User: The target is a helix-turn-helix protein from Faecalibacterium. Its site mixes arginines and a glutamate with neutral polar and aliphatic side chains, so a binder must accommodate opposite charges while covering nonpolar surface. How can a nanobody do that?

Target sequence: MNFNIKKAKCALVRSGKTQVQLSRELILSRPCISRAMNGGSITNNTARRIASALGVTEESLLEDGKEY

Starting nanobody: EVQLQESGGGLVQAGGSLRLSCAASGSTSSIYLYGWYRQAPGKQREVVAVITNDDSKNYVDSVKGRFTISRDNAKNTVYLQMNSLKPEDTAVYYCNVERGGGSNGEEWGKGTLVTVSS

Backbone model:
Amino acid sequence: MNFNIKKAKCALVRSGKTQVQLSRELILSRPCISRAMNGGSITNNTARRIASALGVTEESLLEDGKEY
Amino acid sequence: EVQLQESGGGLVQAGGSLRLSCAASGSTSSIYLYGWYRQAPGKQREVVAVITNDDSKNYVDSVKGRFTISRDNAKNTVYLQMNSLKPEDTAVYYCNVERGGGSNGEEWGKGTLVTVSS
């Protein structure tokens, strides 16, 4: 599963959290959070946990019907 | 600007239980994240459990199902209920708080020793 970079970055800004704060809150490595925020491949469980921490749905962070 | 007071450590037999407490005072309204960390002799400090100000909880895999983090908002206190303790849980346990936004918004407790004998 891959986040849309612009949507993920927007959600992060609106949450008021930093990537370090997400890493600590979710007990996920900083490289894992960075990979997610840069559109890298993540598991469905990781995507769900990040979206929840940002106060949004997984669907709101995905590409609109396009991967590429 | 946040002071932390820990209690509840001690010596316990394997299979036993302990409850750690960490009372926070000072600028507590800005606390976004409470955490328990531990450091065994000769090892790096590692995260055990964290809880957000909205009660989202996360645990390191080695303690899932055995440890429970909780908080009492009225007392600004975070707890770690440790059940089914094992000798490998022996460590100094530290309370940590993070206030929102700042690189200087982190405070650590002094630590409390937990010893689990077989």

Expert: We can compare each trial's substitutions with the incumbent, the best design so far. Every structure and outcome here is computed, and none rests on a binding measurement. Numbering is sequential along each chain, not an antibody scheme, and residues are the binder's unless marked as the target's. The starting design has no reliable pose.

User: What does L to A at position 33 do, with Y to V at position 59?

Expert: Computed binding goes down, so the starting design stays. These CDR1 and CDR2 side chains both shrink, but neither design docks convincingly, so contacts cannot explain the result.

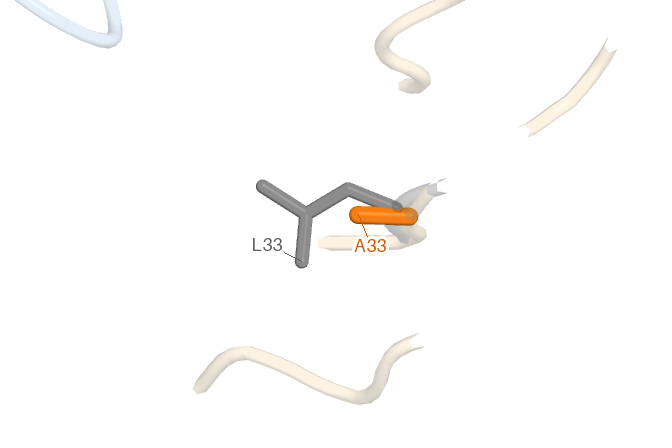
L to A at position 33, old side chain gray and new orange, with no target residue (otherwise blue) near enough to draw. Only one of the repeated predictions is pictured each time, with dashes for its possible hydrogen bonds; some don't hold up in repeat predictions, and the text doesn't count them.

User: And Y to L at position 59 with E to T at position 98?

Expert: The modelled interface improves, and this becomes the incumbent. A pose emerges in which T98 in CDR3 hydrogen-bonds to target R24, while L59 grazes target I27. A compact hydroxyl side chain may suit the space beside that arginine, though either substitution could be responsible.

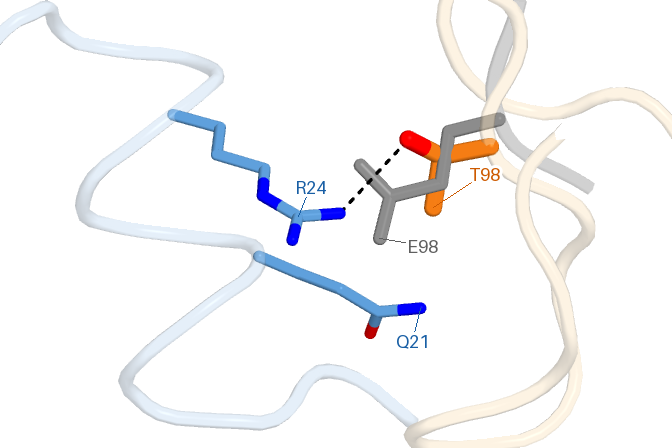
E to T at position 98, with target Q21 and R24.

User: What about N to D at position 104 and E to Q at position 106?

Expert: The pair is predicted to bind far more weakly and is dropped. In CDR3, N104 has no stable contact, but E106 forms a salt bridge with target R24. The variant cannot be placed reliably, perhaps because glutamine lacks that charge.

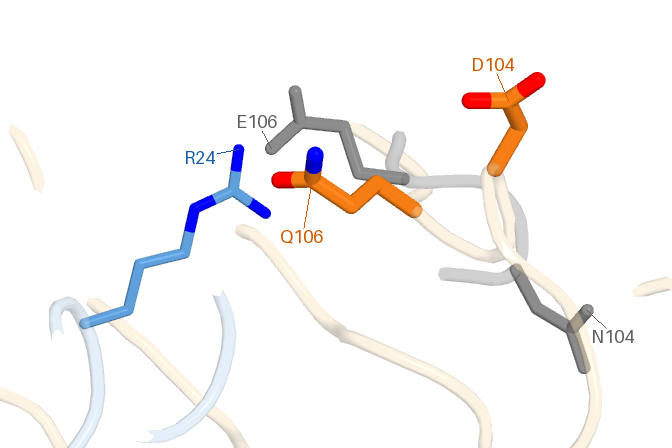
N to D at position 104 and E to Q at position 106, with target R24.

User: How does L to Y at position 33 fare with G to T at position 102?

Expert: The calculation strongly disfavors it. The incumbent's L33 rests against target R24 and E25, and G102 skims target G16, T18 and Q21. No dependable pose remains; the larger ring may crowd the helix, or threonine may restrict CDR3.

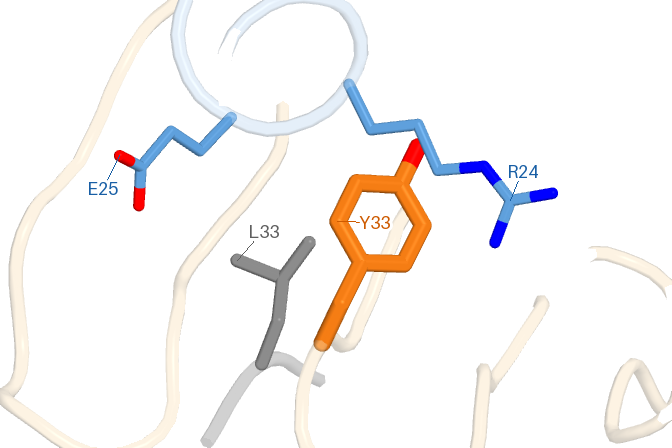
L to Y at position 33, with target R24 and E25.

User: What follows from Y to I at position 32 and E to Q at position 106?

Expert: Computed binding goes down sharply, and the pose becomes uncertain. Y32 in CDR1 lies against target K17 and Q21, hydrogen-bonding to target E25 and the Q21 backbone. Isoleucine cannot make those bonds, but the E106 salt bridge is also removed, so the cause is ambiguous.

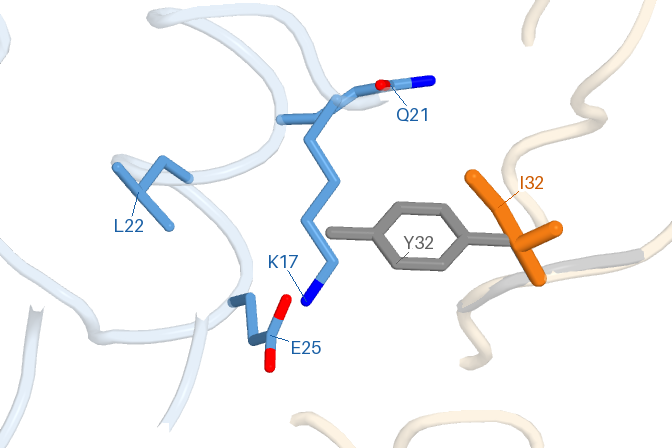
Y to I at position 32, with target K17, Q21, L22 and E25.

User: Consider S to P at position 56, S to L at position 103 and E to R at position 106.

Expert: These are predicted to impair binding severely, leaving no trustworthy pose. S56 only brushes target E25, and S103 target Q21. The likelier problem is putting a positive charge where glutamate paired with target R24.

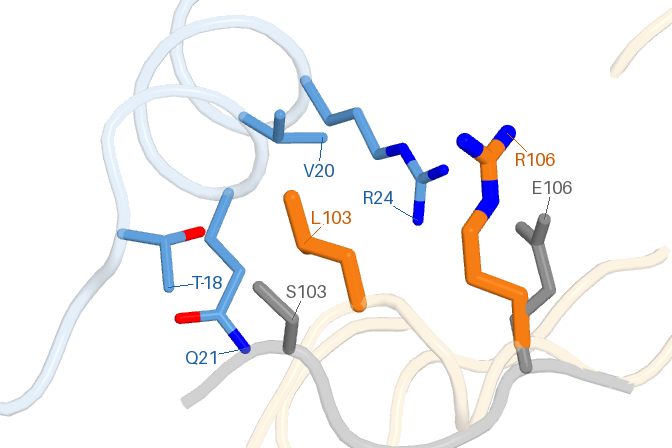
S to L at position 103 and E to R at position 106, with target T18, V20, Q21 and R24.

User: And T to S at position 98 with G to S at position 102?

Expert: Computed binding is essentially unchanged, so the incumbent stays. S98 keeps the hydrogen bond to target R24, suggesting that the hydroxyl matters more than threonine's methyl. S102 loses glycine's faint contacts at little apparent cost.

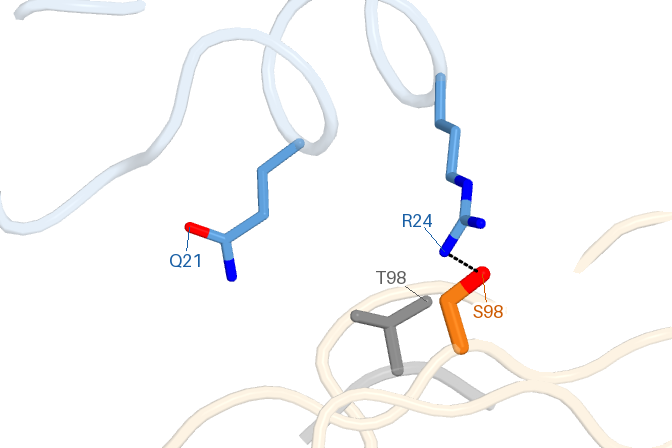
T to S at position 98, with target Q21 and R24.

User: What about D to R at position 54 with N to D at position 104?

Expert: This design is predicted to bind much more tightly, and both substitutions carry forward. Where N104 had no lasting contact, D104 hydrogen-bonds to target T18, nestles against target T18 and V20, and makes a backbone hydrogen bond to target R24. Carboxylate is a strong hydrogen-bond acceptor and may anchor the loop. Position 54 has no stable contact either way, although its charge reversal could contribute. The earlier loss involving D104 now seems more likely to reflect Q106.

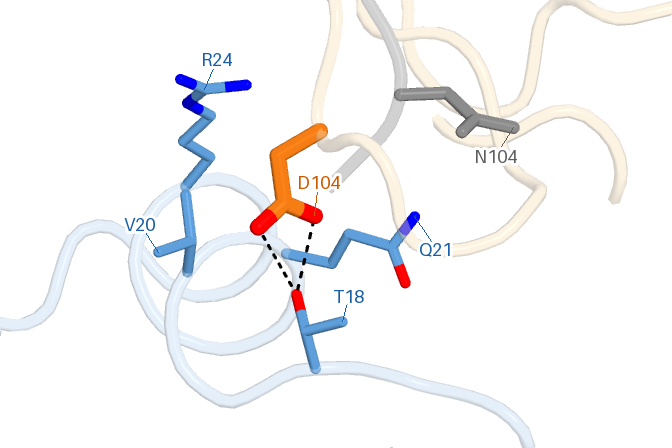
N to D at position 104, with target T18, V20, Q21 and R24.

User: What happens with Y to I at position 32, D to G at position 55 and L to Y at position 59?

Expert: Computed binding goes up, and all three enter the incumbent. I32 still meets target Q21 but gives up tyrosine's packing on target K17 and hydrogen bonds to target K17 and E25. R99 also loses a backbone hydrogen bond to target Q21. Position 55 remains without a steady partner, and position 59 still grazes target I27. The contacts do not explain the gain, but the Y32 bonds appear dispensable.

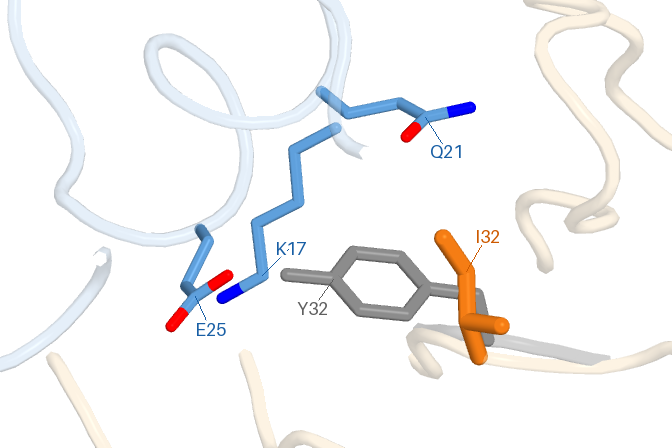
Y to I at position 32, with target K17, Q21 and E25.

User: How about L to H at position 33 and T to K at position 52?

Expert: The modelled interface deteriorates greatly, with no credible pose. In the incumbent, L33 sits against target R24 and E25, and T52 in CDR2 against that same glutamate. A polar ring or a long lysine may disrupt this fit, despite lysine's complementary charge.

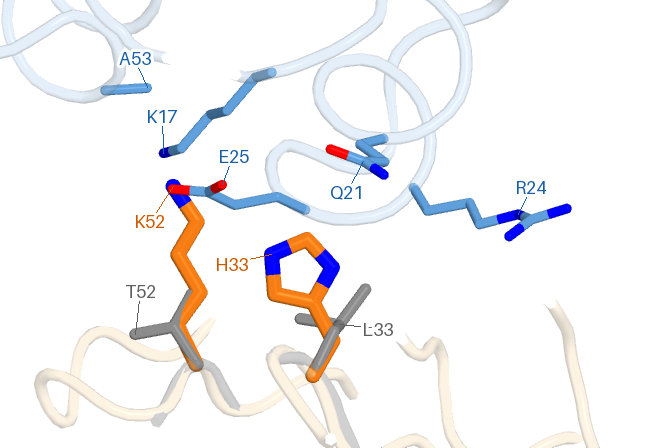
L to H at position 33 and T to K at position 52, with target residues including R24 and E25.

User: And D to N at position 104 with E to Y at position 106?

Expert: The calculation disfavors the pair. N104 hydrogen-bonds to target T18 and Q21 but lacks aspartate's packing and backbone bond. Y106 leans on target R24 instead of forming a salt bridge, which may compensate only partly for the lost charge.

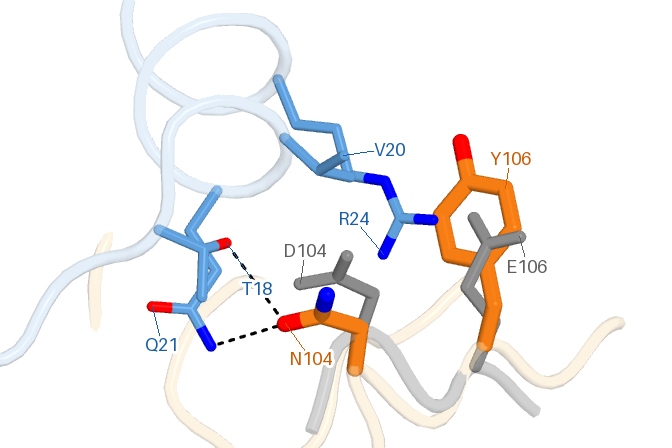
D to N at position 104 and E to Y at position 106, with target T18, V20, Q21 and R24.

User: What do T to R at position 52 and N to L at position 58 do?

Expert: They are predicted to impair binding greatly, and docking becomes unreliable. N58 hydrogen-bonds to target R49 and the backbone of target E25 while contacting target L26 and I27. Leucine has no amide for those bonds, and arginine may be too large for T52's place against target E25.

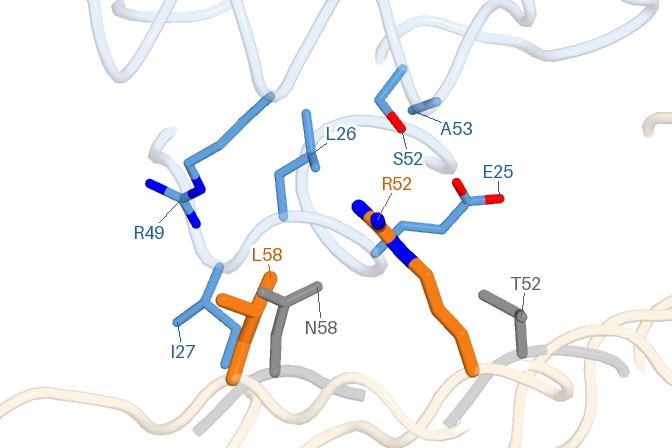
T to R at position 52 and N to L at position 58, with target residues including E25, L26, I27 and R49.

User: What about S to I at position 56 and D to G at position 104?

Expert: Computed binding goes down steeply. Position 56 has no steady contact before or after, while G104 loses aspartate's hold on target T18, V20 and R24. I32 leaves target Q21, and T98 trades its bond to target R24 for packing on that glutamine. This suggests that D104 helps position the wider interface.

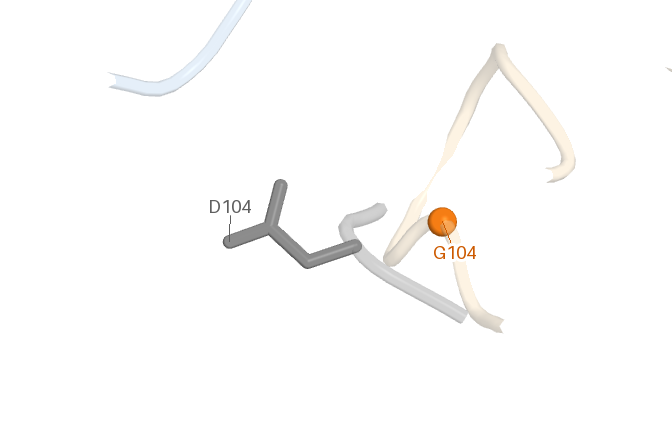
D to G at position 104, with no target residue near enough to draw.

User: And T to Y at position 52 with R to H at position 99?

Expert: The variant is predicted to bind far more weakly and has no settled pose. R99 only brushes target Q21, whereas T52 presses on target E25, so tyrosine's bulk is a plausible cause.

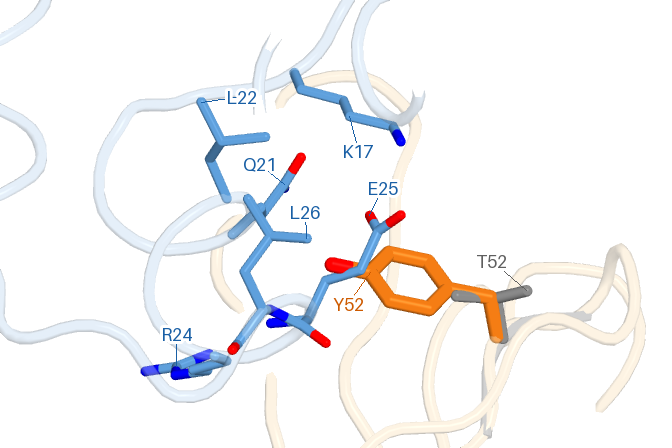
T to Y at position 52, with target residues including Q21, R24 and E25.

User: How does N to L at position 58 fare with G to H at position 100?

Expert: It is heavily disfavored by the calculation, and no reliable placement survives. Losing the N58 bonds to target E25 and R49 may explain this, though replacing flexible G100, which skims target Q21, could also distort CDR3.

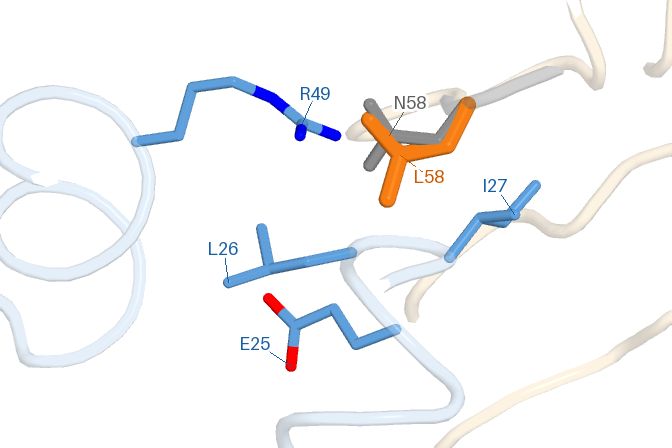
N to L at position 58, with target E25, L26, I27 and R49.

User: What of T to D at position 98 and G to P at position 102?

Expert: The modelled interface deteriorates sharply. D98 turns the hydrogen bond with target R24 into a salt bridge, and the G101 backbone gains a bond to target Q21. However, D104 loses target T18 and V20. Proline, which keeps only glycine's light touch on target T18, may bend the loop away from those contacts.

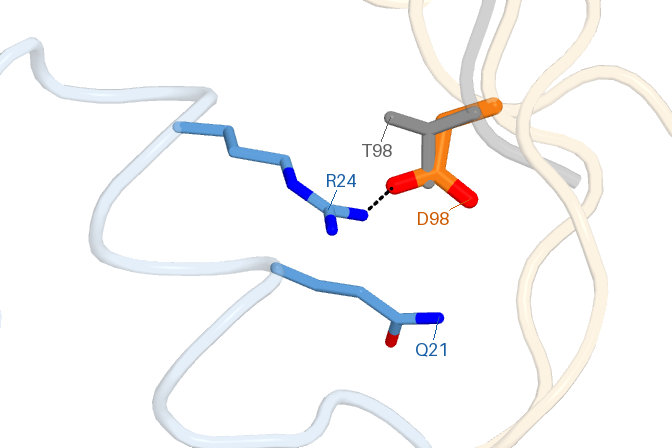
T to D at position 98, with target Q21 and R24.

User: And N to E at position 58, D to Q at position 104 and E to Q at position 106?

Expert: Computed binding goes down a long way, and the pose changes. E58 now pairs with target R14 and lies against target C10 and V13. Q104 has no stable contact, and Q106 merely grazes target K9 and N38. Changing three polar anchors together probably removes the preference for the original site.

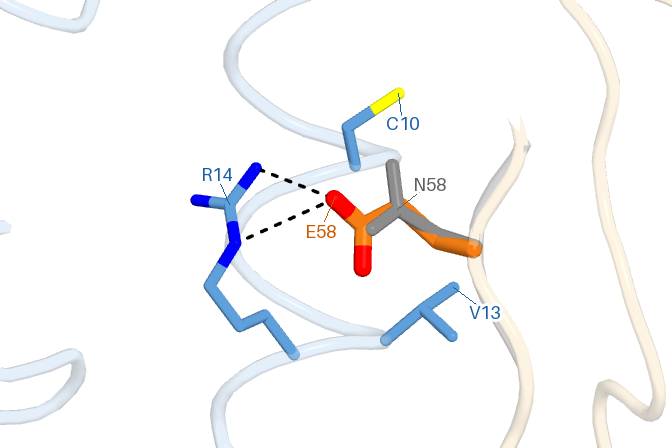
N to E at position 58, with target C10, V13 and R14.

User: Which design comes out best?

Expert: It carries Y to I at position 32, D to R at position 54, D to G at position 55, E to T at position 98 and N to D at position 104, with Y59 restored. It is predicted to bind much more tightly than the start, with moderate confidence in the interface.

Final sequence: EVQLQESGGGLVQAGGSLRLSCAASGSTSSIILYGWYRQAPGKQREVVAVITNRGSKNYVDSVKGRFTISRDNAKNTVYLQMNSLKPEDTAVYYCNVTRGGGSDGEEWGKGTLVTVSS

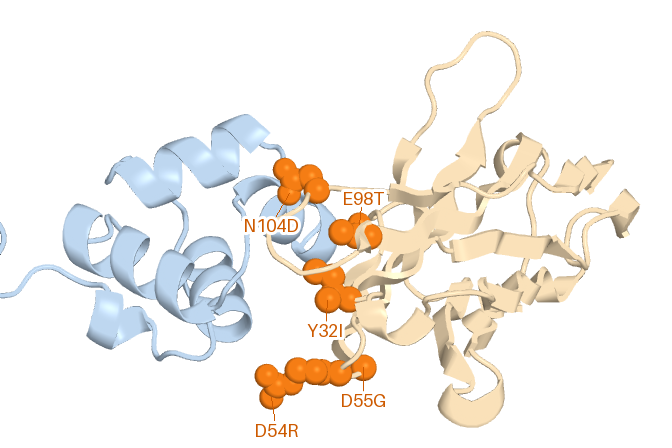
The final complex, target pale blue and binder pale orange, with side chains that differ from the start as orange spheres.

User: What does this target want from a binder?

Expert: The predictions favor a small hydroxyl side chain at position 98 and glutamate at 106 around target R24, aspartate at 104 beside target T18 and V20, and asparagine at 58 linking target R49 with the backbone of target E25. They also favor modestly sized packing residues: I32 on target Q21, L33 on target R24 and E25, T52 on target E25, and V47 and V50, both untested, on target I27.

They disfavor designs with bulky residues at 52, rings at 33, leucine at 58, proline at 102, or no negative charge at 104 or 106. Because every trial combines substitutions, each of these preferences is an inference.